User: The target is a RusA family crossover junction endodeoxyribonuclease from Bifidobacterium, and the binder is a 64-residue minibinder.
Target sequence: MNSIEFDVIGEPAPKGSYNAVTNRRTGKTAFIPNNKREMPWRQNVEHAATKAWHDRTGNPTMPRLDGPLTFNAVFYLTRPKTVKRALPTAKNDLDKIIRSTWDALTQSGLIADDGRIWQIGHASKRYADSQHKHGAHITIQWDRPQDHEKEQQP
Starting binder sequence: MSNEFYYSEFEKSAKILEKALGMNAERTLEIFKKVFRETPGDKGEAYQKARKVAVKLGLEEAER

Backbone model:
């Protein structure tokens, strides 16, 4: 088995939203993640990845695929009411959505580490519509069986 | 999903605040856990409330 493919339902969310916190006595400022949008998205990705692996293999133990891995995704974003253009070219940078998604894939145990992804095959963001609800379609592909066999057993 | 997942996520922020602003990470995390456990409903919402309260109180202590 050299690939796994699954859908995620829920609003894709970027990595990197931060809140500033200032100590008024010293004047120093720190930045901490706010995680408001990111956490629900990561949970949805984790659940979908876990379900997809279990449905395909019957195995509740996640594979920790260690690569080499190819990642593909189409993200479906909610269209704002005032936006009429065909493609989402404003906010929610594609790379930051990928970042949060890779963190969730690692946390789920589907992949061992996002450093094992040597290639993004295709990645895009689109607006959700009646045919594709907000979410993502994700495919993970791994290299030859001998590379896979070194790190895990079917 | 588990409470330990949310505690671990906030602990990262508490350590950042300790290093940068002089807050006590251990006390701040304990405030977070208390508020998180006491907030009914959606865990994502509980996280945001607990984070806000814990940071506010830990910062007030550091500013004294």
């Amino acid at each position: 088995m050299n690939s796994i493919e699954f859908d995620v339902i829920g609003e894709p969310a970027p990595k990197g939203s931060y809140n500033a916190v200032t100590n008024r006595r010293t004047g120093k400022t720190a930045f901490i993640p706010n995680n408001k949008r990111e956490m629900p998205w990561r949970q949805n990705v984790e659940h979908a990845a876990t379900k997809a692996w279990h449905d395909r293999t019957g195995n509740p133990t996640m594979p920790r695929l260690d690569g080499p891995l190819t990642f593909n995704a189409v993200f479906y974003l909610t269209r704002p009411k005032t936006v009429k253009r065909a493609l989402p070219t404003a906010k929610n940078d594609l790379d930051k959505i990928i970042r949060s998604t890779w963190d969730a894939l690692t946390q789920s145990g589907l992949i061992a580490d996002d450093g094992r992804i040597w290639q993004i095959g295709h990645a895009s963001k689109r607006y959700a519509d009646s045919q594709h609800k907000h979410g993502a379609h994700i495919t993970i592909q791994w290299d030859r069986p001998q590379d896979h066999e070194k790190e895990q057993q079917p | 999903m588990s409470n330990e997942f949310y505690y671990s996520e906030f602990e990262k922020s508490a350590k950042i605040l300790e290093k940068a602003l002089g807050m006590n990470a251990e006390r701040t995390l304990e405030i977070f856990k208390k508020v998180f456990r006491e907030t009914p409903g959606d865990k994502g919402e509980a996280y945001q409330k607990a984070r806000k309260v814990a940071v506010k109180l830990g910062l007030e202590e550091a500013e004294r």
Structures and outcomes here all come from a structure prediction model; no experiment has checked them. The first design carries E9Y, S13K and E63Y. Do these edits make the starting design a weaker binder of the target?

Expert: Yes, much weaker by prediction, so the starting design stays the current lead. In helix 1, E9 lies against the target's M39 and S13 against its I32. In helix 3, E63 contacts N23, hydrogen-bonds to the backbone of R24 and forms a salt bridge with R24. The variant's pose is too uncertain to read new contacts. Tyrosine has no charge to pair with R24, which may be part of the problem, but the three edits can't be separated.

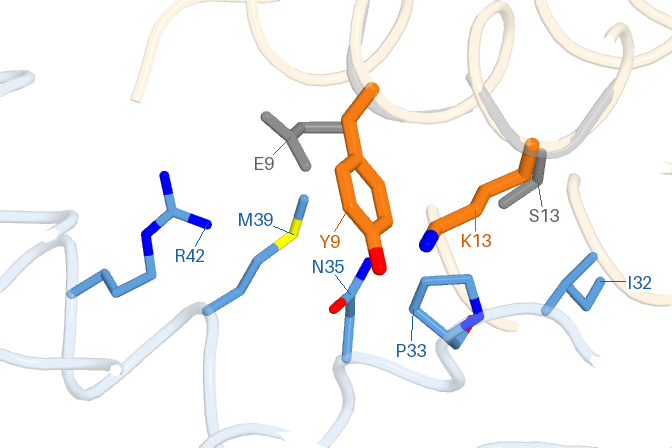
E9Y and S13K laid onto the starting pose near the target's I32, P33, N35, M39 and R42, with old side chains gray, new ones orange and target residues blue. The close-ups each come from a single predicted structure, whose polar contacts are dashed; some don't hold up in repeat predictions, and the text doesn't count them.

User: Does the E9R, A20L, A62Y, E63Q variant weaken or strengthen the association of the binder with the target?

Expert: It weakens it greatly, according to the model, and the lead is unchanged. E9 touches M39, A20 lightly meets K28 and A30, and A62 sits loosely beside N23 and R25. E63 holds R24. No reliable pose replaces these contacts. Glutamine is close to glutamate in size but uncharged, so a lost salt bridge may contribute; the other three edits could matter as much.

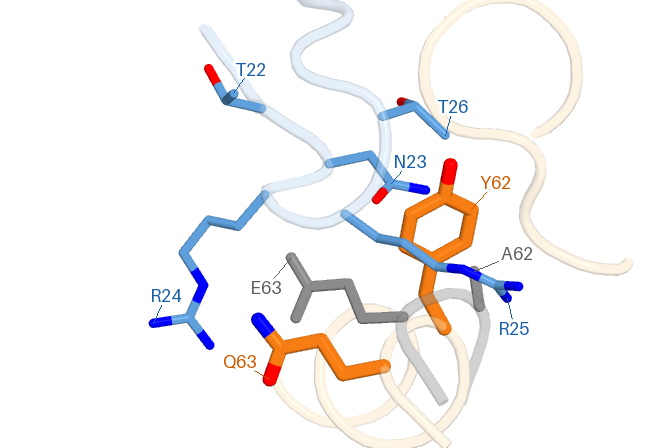
A62Y and E63Q laid onto the earlier pose beside the target's T22, N23, R24, R25 and T26.

User: Do R51I, E63D and R64K leave the binding affinity intact?

Expert: Yes, predicted affinity is about the same, and the lead is kept without these edits. R51, in helix 3, hydrogen-bonds to N19 and to the backbone of P33; I51 keeps only a contact with I32. D63 loses the bonds to R24, though its own backbone now hydrogen-bonds to R25. K64 gives up a slight contact with R25. At the other end, M1 reaches H47, the backbone of S2 bonds to Q43, and F5 swaps Q107 for R42. Those gains may offset the losses.

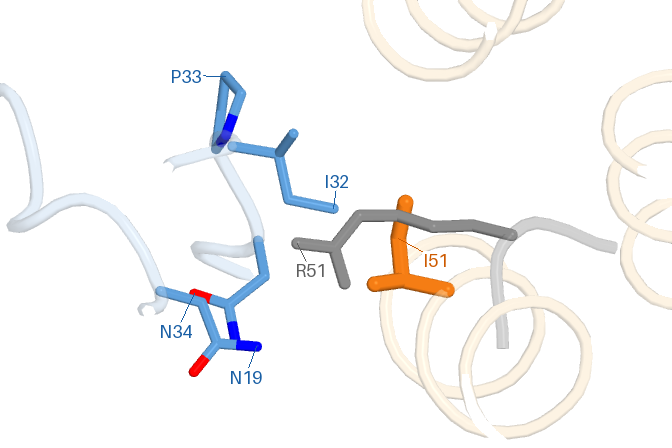
R51I near the target's N19, I32, P33 and N34.

User: Does binding survive L21E and E63P intact?

Expert: No, it is expected to weaken greatly, and the lead stands. L21, in helix 1, nestles among V21, N23, K28, T29 and A30, and its backbone hydrogen-bonds to N23. E63 holds R24 as before. The variant has no dependable pose. A charged glutamate probably suits the largely nonpolar surroundings of position 21 poorly, while proline cannot make E63's salt bridge. Either edit could be responsible.

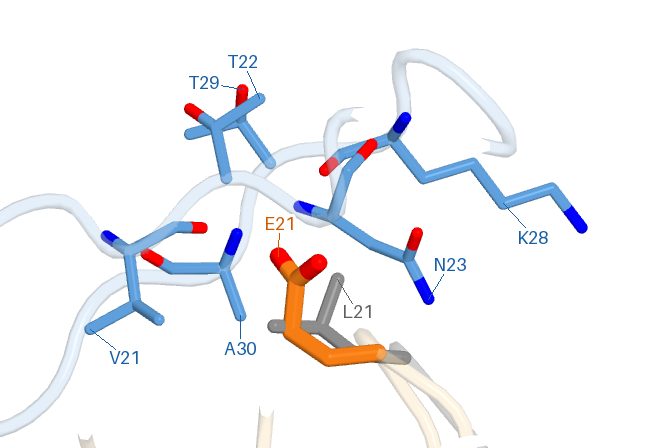
L21E laid onto the earlier pose among the target's V21, T22, N23, K28, T29 and A30.

User: Report the expected binding outcome of A62K with E63L, relative to the current lead.

Expert: Likely impaired, and by a large margin, so neither edit is carried forward. A62 makes only light contact with N23 and R25, while E63 bonds to R24. The new contacts can't be trusted. Together the edits replace a negative charge with a positive one near R24 and R25, which probably creates repulsion.

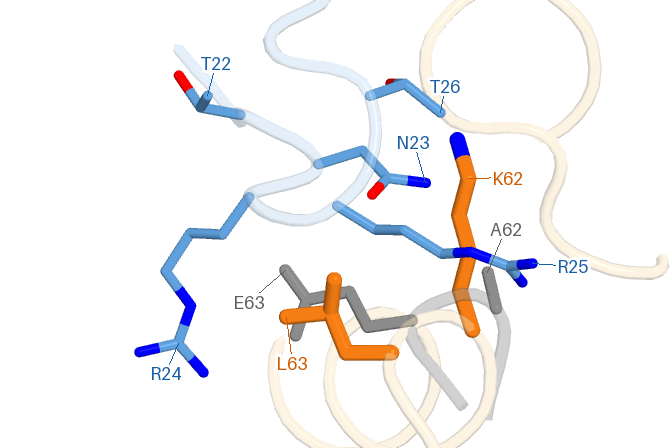
A62K and E63L laid onto the earlier pose beside the target's T22, N23, R24, R25 and T26.

User: Do L17F and E63F make this a weaker binder?

Expert: Yes, much weaker in the prediction; the lead remains. L17, in helix 1, fits against V21 and I32, and E63 grips R24. Neither new phenylalanine can be placed with confidence. F17 may be too bulky and F63 lacks charge, but the pair doesn't show which matters more.

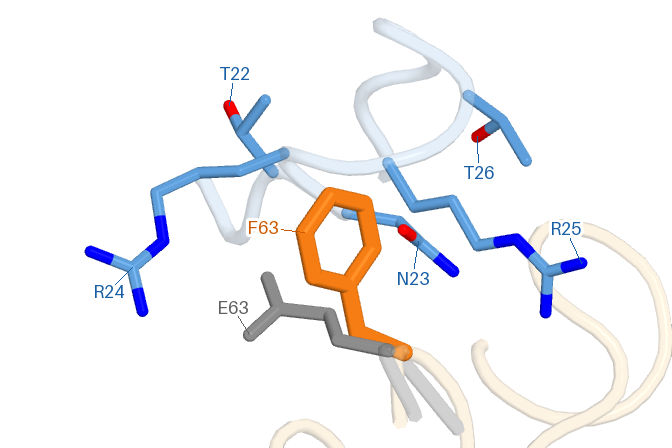
E63F laid onto the earlier pose beside the target's T22, N23, R24, R25 and T26.

User: Does L17F with L21H weaken or strengthen the association?

Expert: The model has it weakening greatly, so both leucines stay. L17 covers V21 and I32; L21 covers V21, N23, K28, T29 and A30, with a backbone hydrogen bond to N23. The modelled pose is again unreliable. Histidine is more polar than leucine and phenylalanine is larger, so either may fit this patch badly.

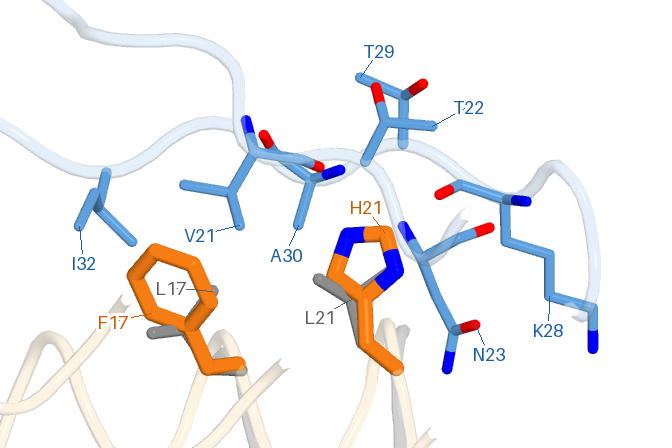
L17F and L21H laid onto the earlier pose among the target's V21, T22, N23, K28, T29, A30 and I32.

User: Do I16N and E63Q leave the affinity intact?

Expert: No, predicted affinity drops sharply, and the lead is unchanged. I16, in helix 1, rests on I32, and E63 bonds to R24. The variant's own contacts are uncertain. Polar asparagine is a poor match for I32, and glutamine cannot form the salt bridge; the two effects can't be told apart.

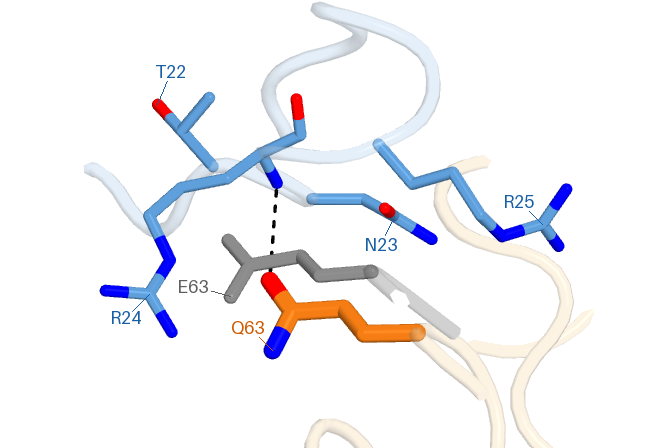
E63Q near the target's T22, N23, R24 and R25.

User: Does binding survive M1Y and Y6R intact?

Expert: Yes, it is predicted to be about the same, and the lead is kept without them. Y6, in helix 1, touches M39 and hydrogen-bonds to Q43, whereas R6 makes no steady contact. Y1, in the N-terminal loop, moves from a slight contact with Q43 to a firmer one with M39. Q48 also loses its bond to the backbone of N34. One aromatic ring may partly stand in for the other at M39.

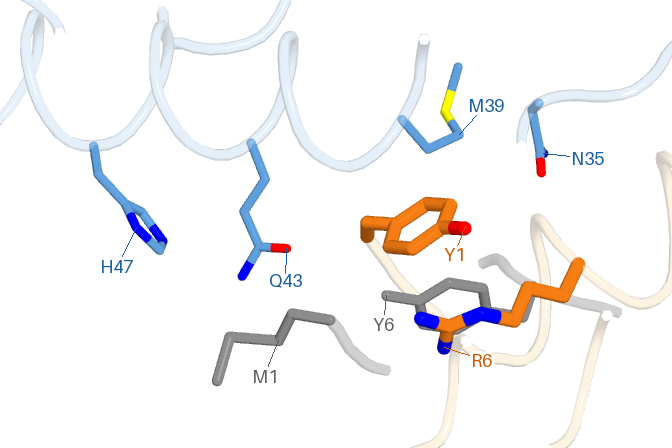
M1Y and Y6R near the target's N35, M39, Q43 and H47.

User: Report the expected outcome of F5K, A20M, R51S and L57K, relative to the current lead.

Expert: Likely improved, so all four are carried forward into a new lead. In helix 1, K5 trades F5's contacts with M39 and Q107 for a salt bridge with E46, and M20 now covers A30. In helix 3, S51 gives up R51's hydrogen bonds for a slight touch on I32, and K57, like L57, has no steady target contact. E45 gains a salt bridge with K36, while I16, Y47 and Q48 each lose a contact. Added charge pairing may help, but no single edit can take the credit.

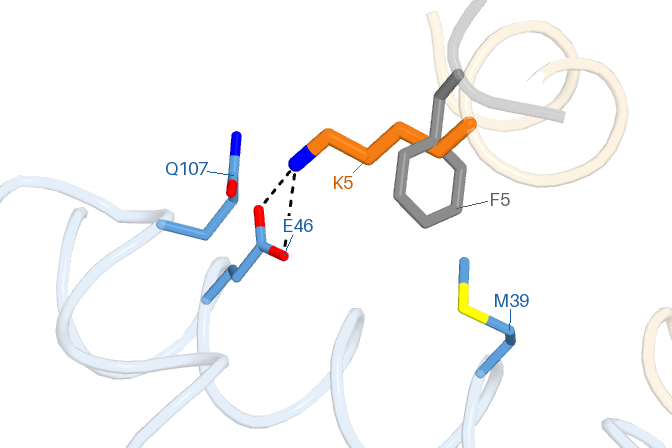
F5K near the target's M39, E46 and Q107.

User: Do K5M and I31R make the new lead a weaker binder?

Expert: No, a stronger one by prediction, and both edits join the lead. M5 gives up the salt bridge with E46 and settles against M39, R42 and Q43. R31, in helix 2, has no steady target contact, as I31 had none. E9 gains a salt bridge with R42, and L59 reaches T22. Nonpolar methionine probably suits M39 better than lysine does, though I31R's share is unknown.

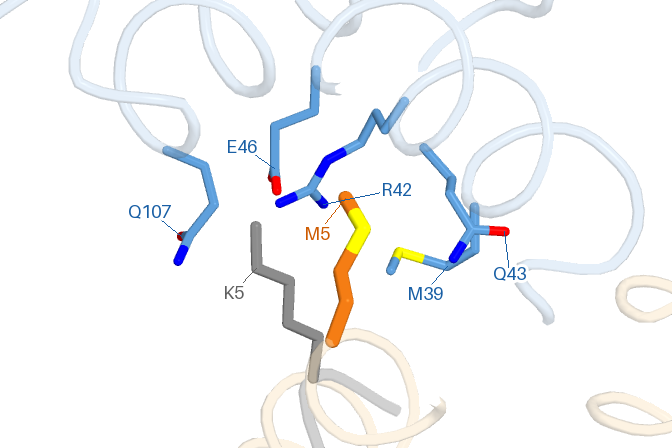
K5M near the target's M39, R42, Q43, E46 and Q107.

User: Does the E9T, I16F, Y47K variant weaken or strengthen the association?

Expert: It is predicted to weaken it greatly, and the lead holds. E9 now pairs with R42 as well as touching M39, I16 lightly meets A30 and F31, and Y47, in helix 3, touches N34 and N35 and hydrogen-bonds to N35. No trustworthy pose shows what replaces them. Uncharged threonine cannot keep the salt bridge, a likely but unproven part of the loss.

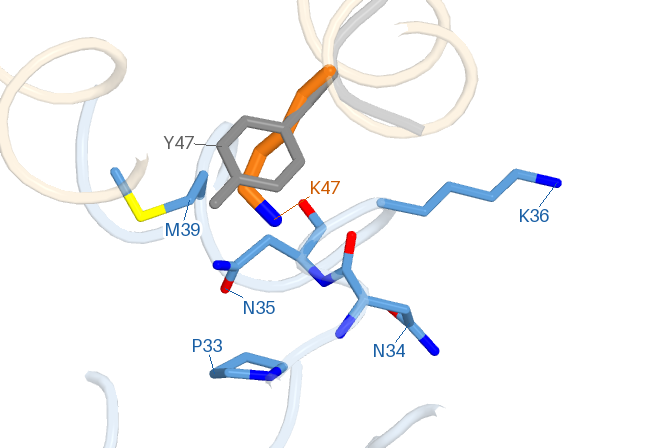
Y47K laid onto the earlier pose near the target's P33, N34, N35, K36 and M39.

User: Do E9F, Y47L and R64D leave the affinity intact?

Expert: No, a large drop is predicted, and none of the edits is kept. F9 leaves M39 and R42 for P33 and N35. L47 touches N35 and M39 but loses the hydrogen bond, and D64 loses a faint contact with R25. I16 gains I32 while L17 loses V21. The new nonpolar contacts probably don't repay the lost polar bonds.

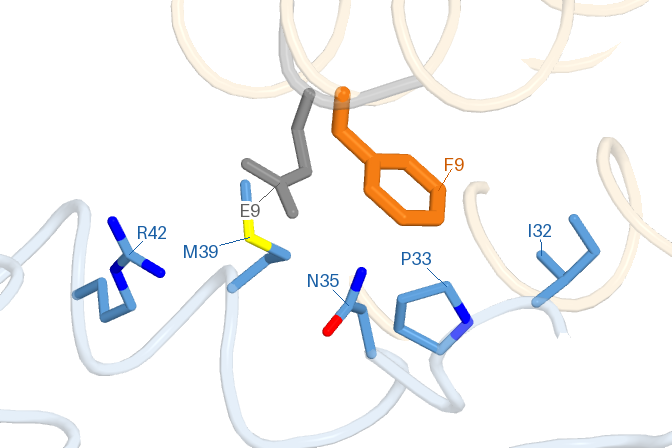
E9F near the target's I32, P33, N35, M39 and R42.

User: Does binding survive E9Q, I16R, G44F and L59I intact?

Expert: No, it is expected to weaken greatly, so the lead stays. Q9 keeps M39 but not the salt bridge with R42. R16 only lightly meets F31 and I32. F44, in helix 3, gains N35, K36, M39 and P40, while I59 keeps V21 but loses T22 and N23. M5 also loses M39 and R42, and Y47 loses N34. The bulk of F44 may disturb its neighbors, although four edits are mixed here.

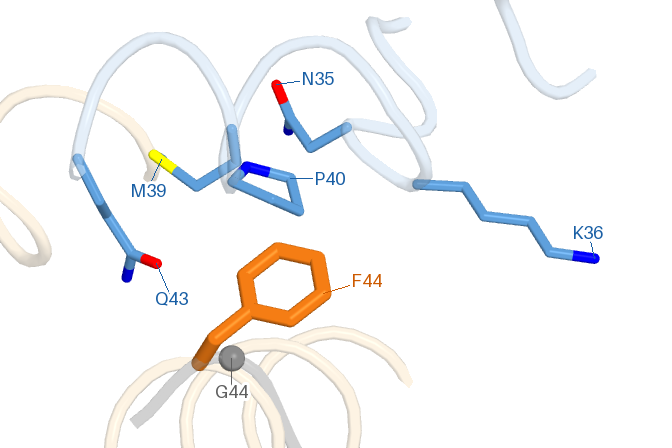
G44F near the target's N35, K36, M39, P40 and Q43.

User: Report the expected outcome of M5I with S51Q, relative to the current lead.

Expert: Likely impaired, to a plain rather than large degree, so M5 and S51 stay. The direct contacts don't explain it: I5 keeps M39, R42 and Q43 and adds Q107, while Q51 gains a hydrogen bond to the backbone of P33. Elsewhere S13 loses I32, L17 loses V21, and Y47 exchanges N34 for M39.

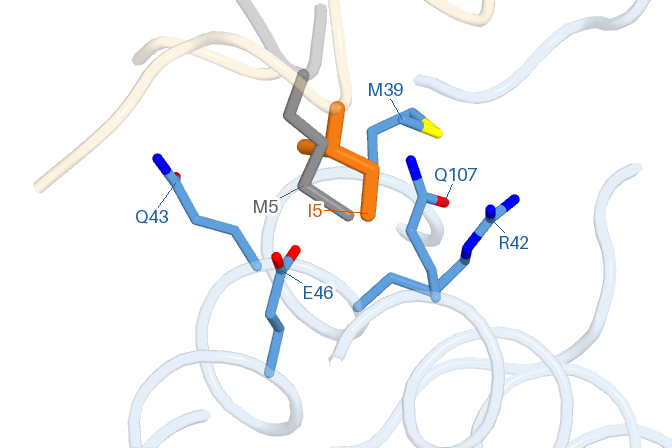
M5I near the target's M39, R42, Q43, E46 and Q107.

User: Do M5F and L17F make this a weaker binder?

Expert: Yes, much weaker by prediction, with the lead unchanged. F5 touches the same M39, R42 and Q43 as M5. F17 keeps I32 and adds A30, but loses V21. M1 gains N44 and D42 gains a salt bridge with R37, while S13 loses I32, L21 loses K28 and Y47 loses N34. Larger aromatic rings may push neighbors out of place; which one matters more is unclear.

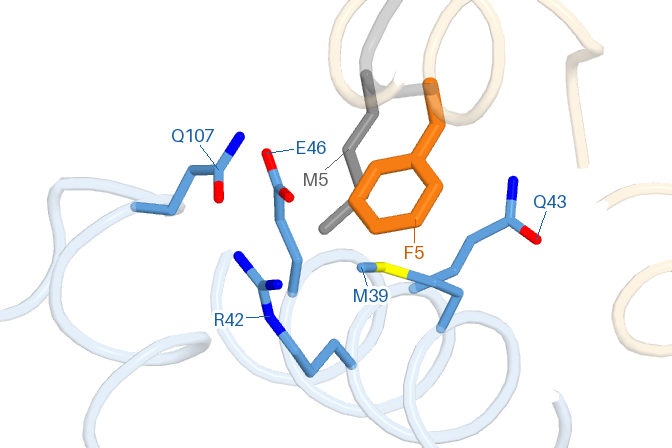
M5F near the target's M39, R42, Q43, E46 and Q107.

User: Does the M1N, L21Y, G44A, R64Q variant weaken or strengthen the association?

Expert: The model has it weakening greatly, and the lead remains. M1 touches Q43 and H47, and L21 keeps its broad contact from V21 to A30. G44 lightly meets K36 and P40, and R64 lightly meets R25. The replacement contacts are unreliable. Tyrosine is bulkier and more polar than leucine, so L21Y is a plausible contributor, but not an isolated one.

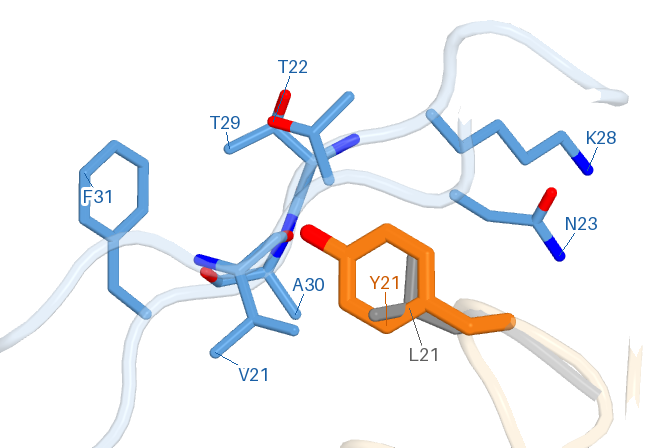
L21Y laid onto the earlier pose among the target's V21, T22, N23, K28, T29, A30 and F31.

User: Do L17V, E45D, A62M and E63M leave the affinity intact?

Expert: No, affinity is predicted to drop, plainly but not hugely, and the lead is kept. V17 only lightly meets A30 and I32. D45 still pairs with K36 and adds R37. M62 changes little, while M63 loses both side-chain bonds to R24, leaving a backbone hydrogen bond to R25. I16 gains I32, but L21 loses N23 and L59 loses T22. The shorter valine and uncharged methionine may each cost something.

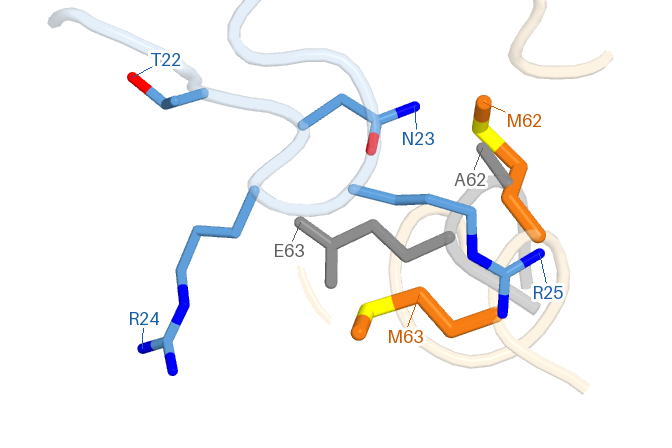
A62M and E63M near the target's T22, N23, R24 and R25.

User: Does binding survive M5I, R31I and S51Q intact?

Expert: Yes, and it is predicted to improve, so all three edits are carried forward. I5 holds M39, R42, Q43 and Q107. Q51 touches I32 and hydrogen-bonds to the backbone of P33. Y6 gains P40, while Y47 loses N34 and L59 loses T22. M5I and S51Q without R31I were predicted to be weaker, so R31I makes the difference in this setting. Position 31 has no steady target contact, so its contacts don't explain why.

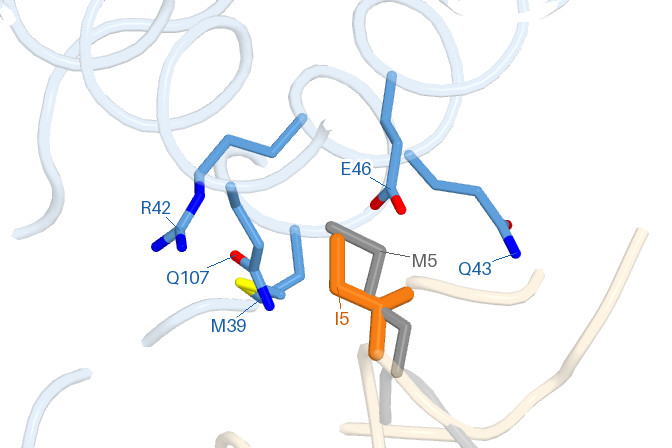
M5I near the target's M39, R42, Q43, E46 and Q107.

User: Which design is best overall, and how does it compare with the start?

Expert: This last one, predicted to bind much more strongly than the start. It differs by F5I, A20M, R51Q and L57K; position 31 is isoleucine again.
Final binder sequence: MSNEIYYSEFEKSAKILEKMLGMNAERTLEIFKKVFRETPGDKGEAYQKAQKVAVKKGLEEAER

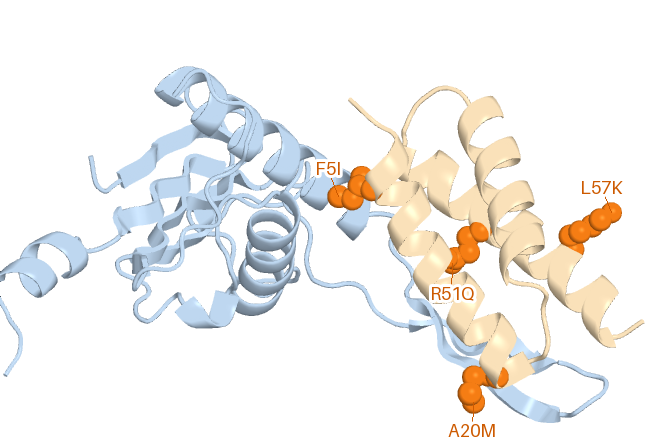
The whole final complex, with the target pale blue, the binder pale orange and the side chains that differ from the start shown as orange spheres.

User: What does this target want from a binder?

Expert: The predictions favor a nonpolar stripe along helix 1, with charged and polar contacts around it. L17 and L21 serve V21, I32 and A30. Every replacement tried at either position came in a weaker design, always with other edits, so keeping leucine is the cautious choice. I16 also appears best left alone. M20 covers A30 in the final design.

At position 5, methionine or isoleucine suits M39 and its neighbors, but isoleucine's result depends on the rest of the binder: with Q51, it was favored only once I31 was restored. Residues away from the interface can therefore matter.

Acidic side chains are favored at 9, 45 and 63, facing R42, K36 and R24. Uncharged or positive replacements at 9 and uncharged ones at 63 all came in weaker designs, though never alone. Aspartate at 63 was tolerated in one combination. Y47 is worth keeping for its hydrogen bond to N35, since its lysine and leucine variants both fell in weaker groups.

Position 51 is more forgiving; glutamine there can reach the backbone of P33. The predictions advise against polar or oversized side chains at 17 and 21, loss of negative charge at 9 and 63, and bulk at 44, the last resting on a single mixed design.